An aspartate on one of the target's helices is the most distinctive residue of this site: in the starting design it forms salt bridges with both antibody chains. The target is a Fis family bacterial regulatory protein from Propionibacteriaceae, possibly a single domain of it, and the binder is an antibody Fv.

Target sequence: MSNTPRQQAAAEVRAAIARSGANHQDVADALGISRRGLTRKLGGERPFTVDEFVKVAAITSTDAGSLLNAAYGISGEQVA

Starting design: VH: QVQLQESGPGLVKPSETLSLTCSVSGASLSGRYWIWIRQPAGKGLEWIGRFHLLLPTKYNPSLRSRVTMSVDTSKNQFSLKLTSVTAADTAVYYCAREELNQGKGLTIVYWGQGTLVTVSS VL: DIQMTQSPATLSASVGDRVSITCRASQSVESWLAWYQQKPGKAPKLLIYKASNLQSGVPSRFSGSGSGSEFTLTISSLQPDDFAIYYCQQNQSTPKTFGQGTKVEIK

All structures and changes in binding described here are computed, and none has been confirmed by measurement. Binder residues carry HC (heavy chain) or LC (light chain), and numbering runs sequentially along each chain. Each candidate is made from, and compared with, the best design so far.

That aspartate is target D26, paired with HC R50 and LC K96. Nearby, CDR-H2 lies against target D29, A30 and the helix bearing K55, A58 and I59. CDR-H3 and the LC meet the target loop from G21 to N23.

## Candidate 1

What happens with HC L55I + LC E30S, in CDR-H2 and CDR-L1?

Prediction: The pair is predicted to be very damaging. HC L55 originally packs against target A30, K55, A58 and I59, while LC E30 forms a salt bridge with target R35. After the mutations, no reliable binding arrangement emerges. Isoleucine branches closer to the backbone and serine removes a charge, so either could be responsible.

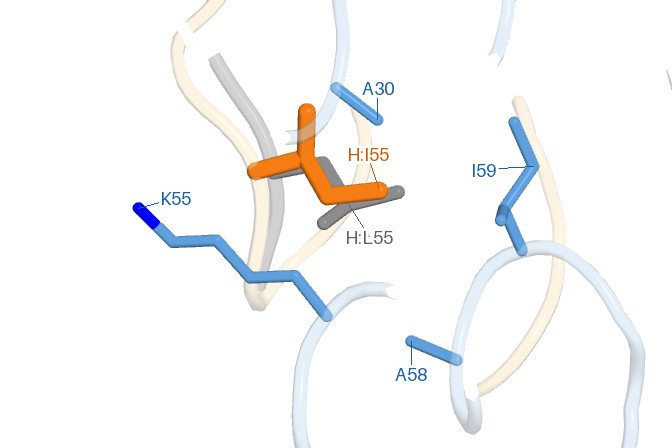
HC L55I beside target A30, K55, A58 and I59, with the old side chain gray, the new one orange and target residues blue. Each close-up shows one of several predicted models, with close polar atoms joined by dashes; the text follows the consensus of the predictions, so the two can differ.

## Candidate 2

How does LC K96M, in CDR-L3, fare?

Prediction: It ranks far worse. LC K96 pairs with target D26, and with methionine the complex cannot be modelled with confidence. Methionine is similarly long and flexible but neutral, which suggests that the positive charge is what matters.

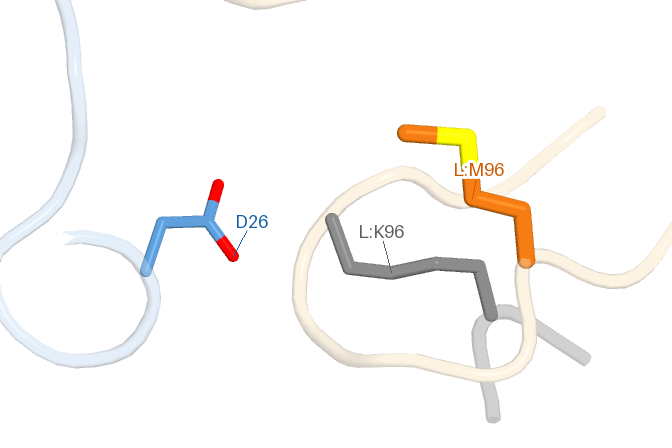
LC K96M with target D26.

## Candidate 3

What does HC L100T do in CDR-H3?

Prediction: It is predicted to be tolerated, ranking about the same, and is not kept. Leucine rests against target A22, whereas threonine hydrogen-bonds to target S61. The new polar contact may offset the lost packing.

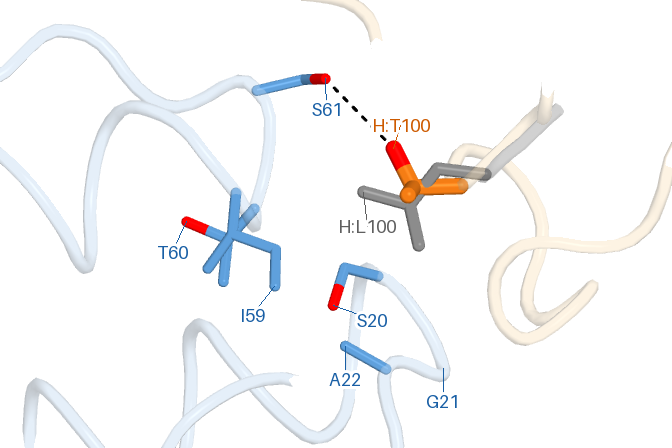
HC L100T among target S20, G21, A22, I59, T60 and S61.

## Candidate 4

What is the effect of HC Y33D, in CDR-H1?

Prediction: This candidate is expected to be a much weaker binder. The tyrosine lies against target I59, and its replacement leaves the docking uncertain. Aspartate probably suits this spot poorly because it offers a charge and little nonpolar surface to a hydrophobic neighbour.

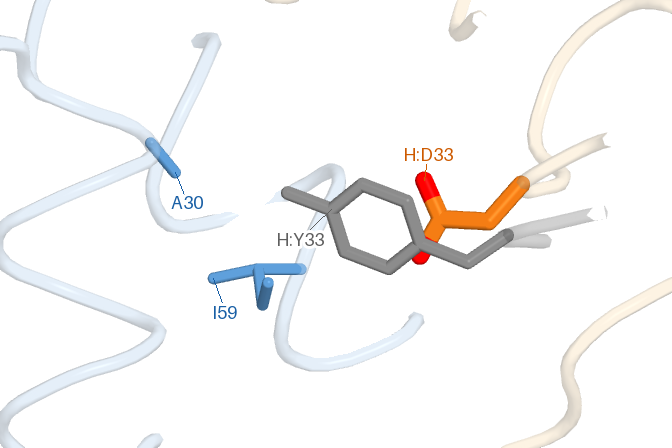
HC Y33D near target A30 and I59.

## Candidate 5

How does HC L55N + HC G103N, in CDR-H2 and CDR-H3, compare?

Prediction: By the model, it is far less likely to bind. Beforehand, HC L55 covers the patch around target A30 and A58, and HC G103 only grazes target S20 and G21. Afterwards, no dependable complex is found. A polar amide on a largely nonpolar patch is a plausible cause, but so is a side chain where glycine had none.

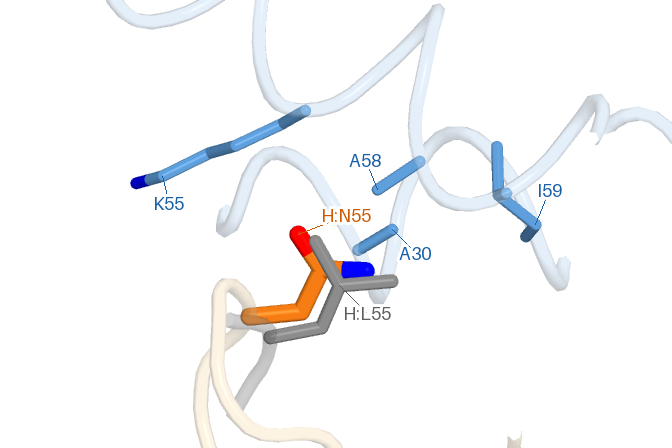
HC L55N with target A30, K55, A58 and I59.

## Candidate 6

What about HC L55V on its own?

Prediction: It ranks worse. Valine keeps leucine's contacts with target A30 and K55 but loses A58 and I59, and HC P56 also comes away from target A30. Being hydrophobic is apparently not enough. Together with the isoleucine and asparagine candidates, each complicated by a second mutation, this suggests that the patch favors leucine's reach and shape.

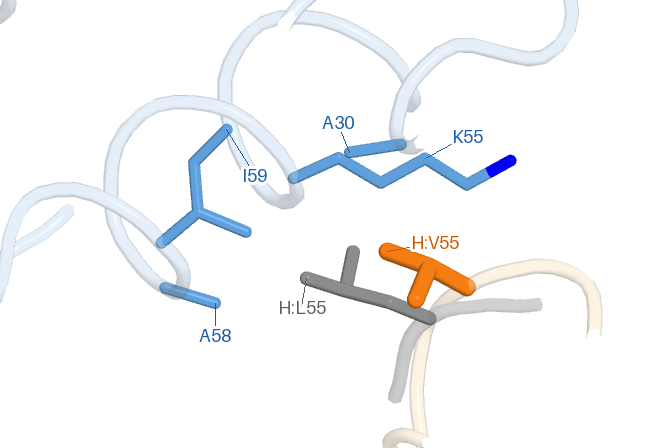
HC L55V against target A30, K55, A58 and I59.

## Candidate 7

How does CDR-H3 respond to HC G103F?

Prediction: The mutation is predicted to be damaging. Glycine brushes target S20 and G21, while phenylalanine makes no lasting contact despite its size. Glycine allows backbone angles that other residues find costly, so the loop may depend on that freedom, which would also fit the candidate with asparagine here.

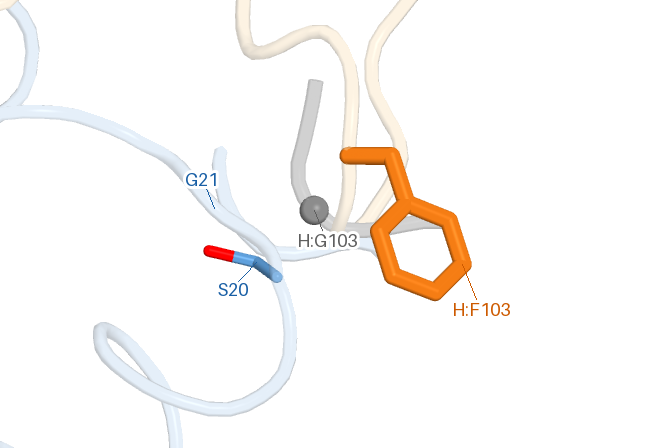
HC G103F near target S20 and G21.

## Candidate 8

What follows from HC Y33W?

Prediction: A weaker binder is expected. Tryptophan packs against target I59 just as tyrosine does, so the contacts do not explain the drop. It is milder than the drop with aspartate, suggesting that an aromatic ring helps and that tyrosine's is the better fit.

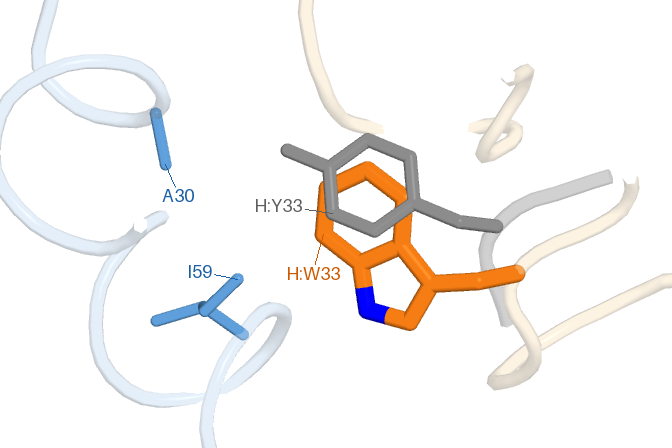
HC Y33W beside target A30 and I59.

## Candidate 9

Where does HC H52Y, in CDR-H2, rank?

Prediction: It ranks far worse. Histidine has only a glancing contact with target A58, yet tyrosine leaves no convincing bound structure. So small a contact hardly accounts for this, and the larger ring may instead crowd the loop that presents HC L55.

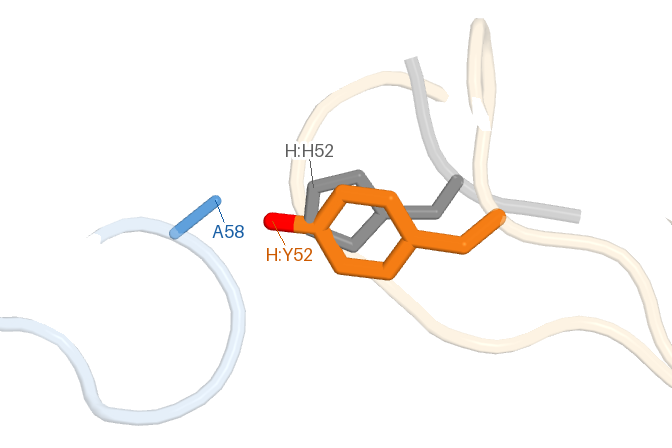
HC H52Y with target A58.

## Candidate 10

What is the result of HC L54G, also in CDR-H2?

Prediction: It is predicted to be severely damaging. Leucine just reaches target A58, and glycine has no stable contact. Elsewhere, LC S93 gains packing on target Q25 and LC T94 a hydrogen bond to target D29, but these do not rescue the candidate. Glycine may loosen CDR-H2 and let the binder shift.

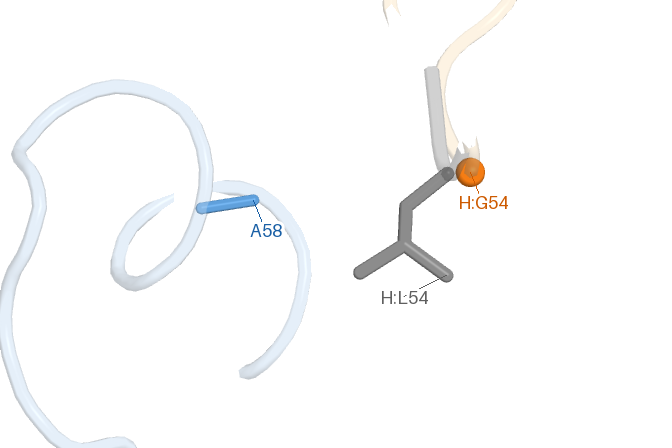
HC L54G near target A58.

## Candidate 11

How does HC T107Q, in CDR-H3, fare?

Prediction: It is predicted to be advantageous and becomes the best design so far. Neither threonine nor glutamine holds a contact with the target. However, HC G105 gains a backbone-to-backbone hydrogen bond with target S20, and LC K50 gains a hydrogen bond to the backbone of target G21. The benefit is probably indirect, arising from how CDR-H3 is positioned.

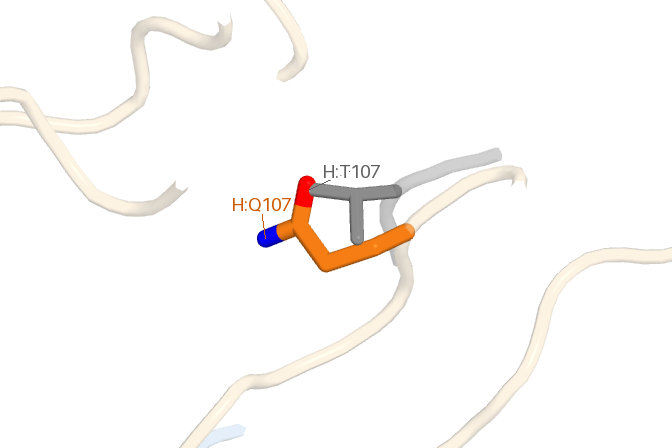
HC T107Q, with no target residue close enough to be drawn.

## Candidate 12

With HC T107Q in place, what does HC G105S do?

Prediction: The candidate is less likely to bind, by the model. Glycine's backbone hydrogen bond with target S20 gives way to a faint contact between serine and target G21. HC L100 loses the packing it now has on target S20 and T60, and the bond from LC K50 to target G21 disappears. Even a small side chain seems to disturb this close backbone approach.

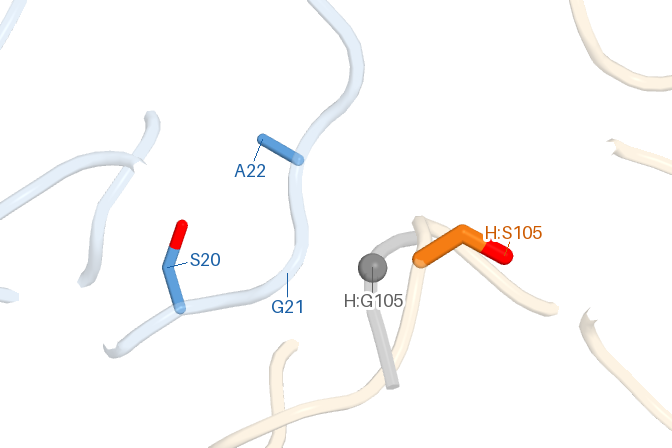
HC G105S alongside target S20, G21 and A22.

## Candidate 13

What changes with HC L100F?

Prediction: The ranking is essentially unchanged, and leucine stays. Phenylalanine retains the packing on target S20 and T60 and extends it to I59 and S61, while LC K50 loses its bond to target G21. Broader contact brings no net gain. Since threonine was also tolerated, this position appears to accept quite different side chains.

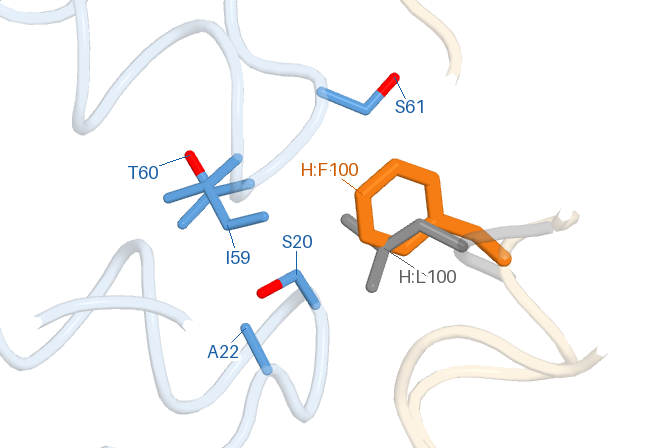
HC L100F among target S20, A22, I59, T60 and S61.

## Candidate 14

What is the outcome of HC R50D, in CDR-H2?

Prediction: A far weaker binder is expected. Arginine forms salt bridges with target D26 and D29, and with aspartate the model finds no trustworthy placement. Reversing the charge likely turns attraction into repulsion, echoing the loss seen when LC K96 was neutralized.

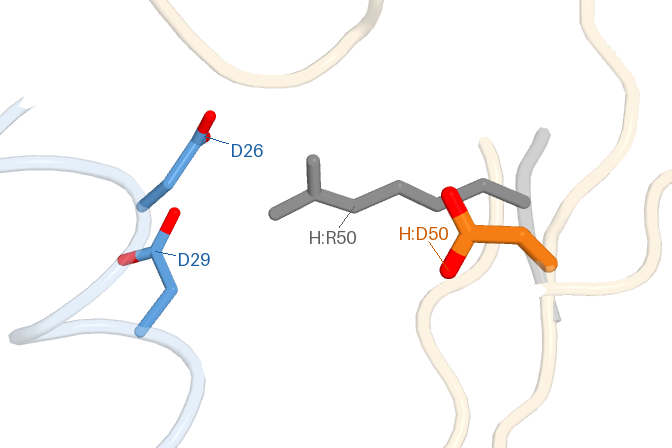
HC R50D facing target D26 and D29.

## Candidate 15

How does HC N101R, in CDR-H3, compare?

Prediction: It is predicted to be tolerated, with no real change in rank, and is not carried forward. Arginine, like asparagine, only skims target S20. Contacts are lost from HC L100 to target T60, HC L106 to target D26 and LC K50 to target G21. Evidently such losses need not lower the ranking.

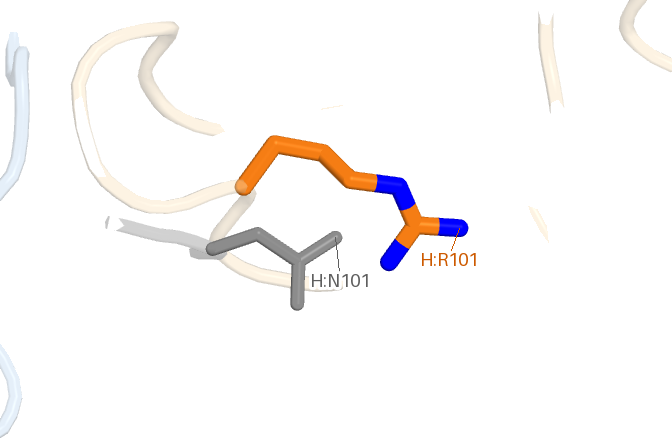
HC N101R, with no target residue near enough to appear.

## Candidate 16

And what about HC N101I?

Prediction: It ranks better and joins HC T107Q in the best design so far. Isoleucine's own contact with target S20 is as marginal as asparagine's. Around it, HC L100 gains packing on target S61, HC L106 moves from target D26 to I59, and LC S93 meets target Q25, while LC K50 loses its bond to target G21. Isoleucine's branched shape may settle the loop in a way that the less constrained asparagine and arginine do not.

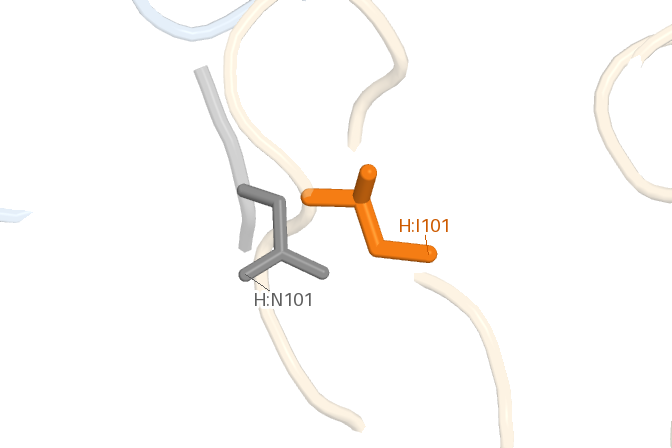
HC N101I, with no target residue within drawing range.

## Candidate 17

What happens with HC R32Y + HC K58Q, in CDR-H1 and CDR-H2?

Prediction: The candidate is expected to be a stronger binder, and both mutations are kept. HC R32 hydrogen-bonded to target S61 at the start but has no persistent contact by now, and neither does tyrosine. HC K58 packs on target D29 and forms a salt bridge with it, whereas glutamine keeps the packing and makes a hydrogen bond instead.

HC L106 regains target D26, while HC Y33 loses target I59 and LC S93 loses target Q25. A neutral partner may suffice because HC R50 already pairs with target D29, but neither mutation is tested alone, so the credit cannot be assigned.

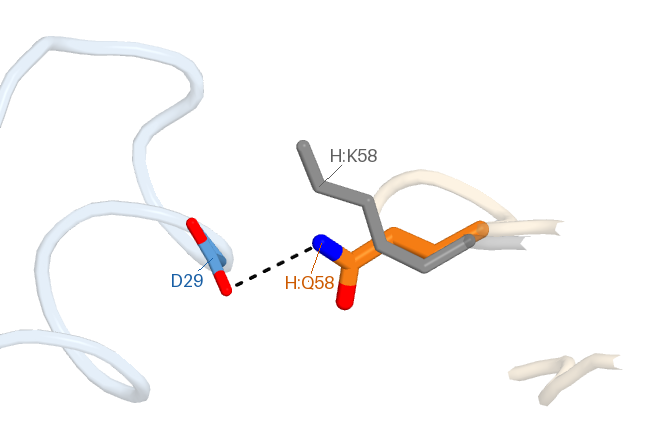
HC K58Q with target D29.

## What this target wants

The best design overall carries HC R32Y + HC K58Q + HC N101I + HC T107Q. It ranks far better than the start, and its interface is predicted with confidence.

Final design: VH: QVQLQESGPGLVKPSETLSLTCSVSGASLSGYYWIWIRQPAGKGLEWIGRFHLLLPTQYNPSLRSRVTMSVDTSKNQFSLKLTSVTAADTAVYYCAREELIQGKGLQIVYWGQGTLVTVSS VL: DIQMTQSPATLSASVGDRVSITCRASQSVESWLAWYQQKPGKAPKLLIYKASNLQSGVPSRFSGSGSGSEFTLTISSLQPDDFAIYYCQQNQSTPKTFGQGTKVEIK

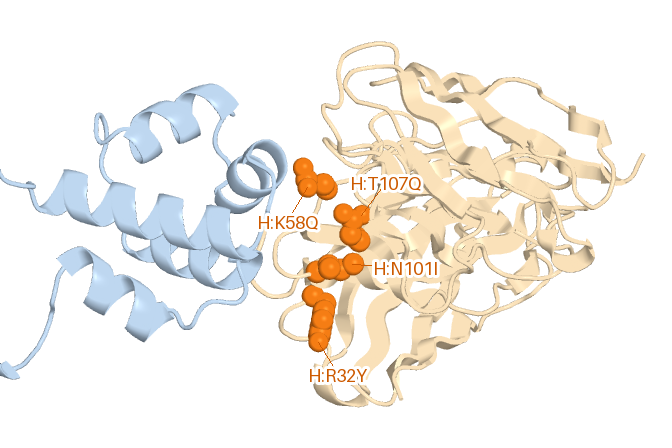
The whole final complex, with the target pale blue, the binder pale orange and the side chains that differ from the start as orange spheres.

The predictions favor positive charges at HC R50 and LC K96, the former pairing with target D26 and D29 and the latter with D26. At HC 58, a neutral hydrogen-bonding partner for target D29 can serve. They favor leucine at HC 55, packed on target A30, K55 and A58, with HC P56 beside it. Tyrosine is preferred at HC 33, although its contact with target I59 is absent from the final model.

In CDR-H3, the predictions favor glycine at HC 103 and HC 105, whose backbones hydrogen-bond to the target backbone, both at S20 and the former also at R19. HC L100 packs on target S20 and T60 but tolerates substitution, and HC L106 covers target D26 and I59. HC I101 and HC Q107 appear to help by shaping the loop. LC W32, LC N91 and LC Q92 hold target N23 through packing and backbone hydrogen bonds, though none of them is varied.

By these predictions, a design should avoid removing or reversing the charges facing target D26, shortening HC L55, or adding side chains to those CDR-H3 glycines. It should also avoid enlarging HC H52 or stripping HC L54, both of which seem to matter far more than their slight contacts suggest.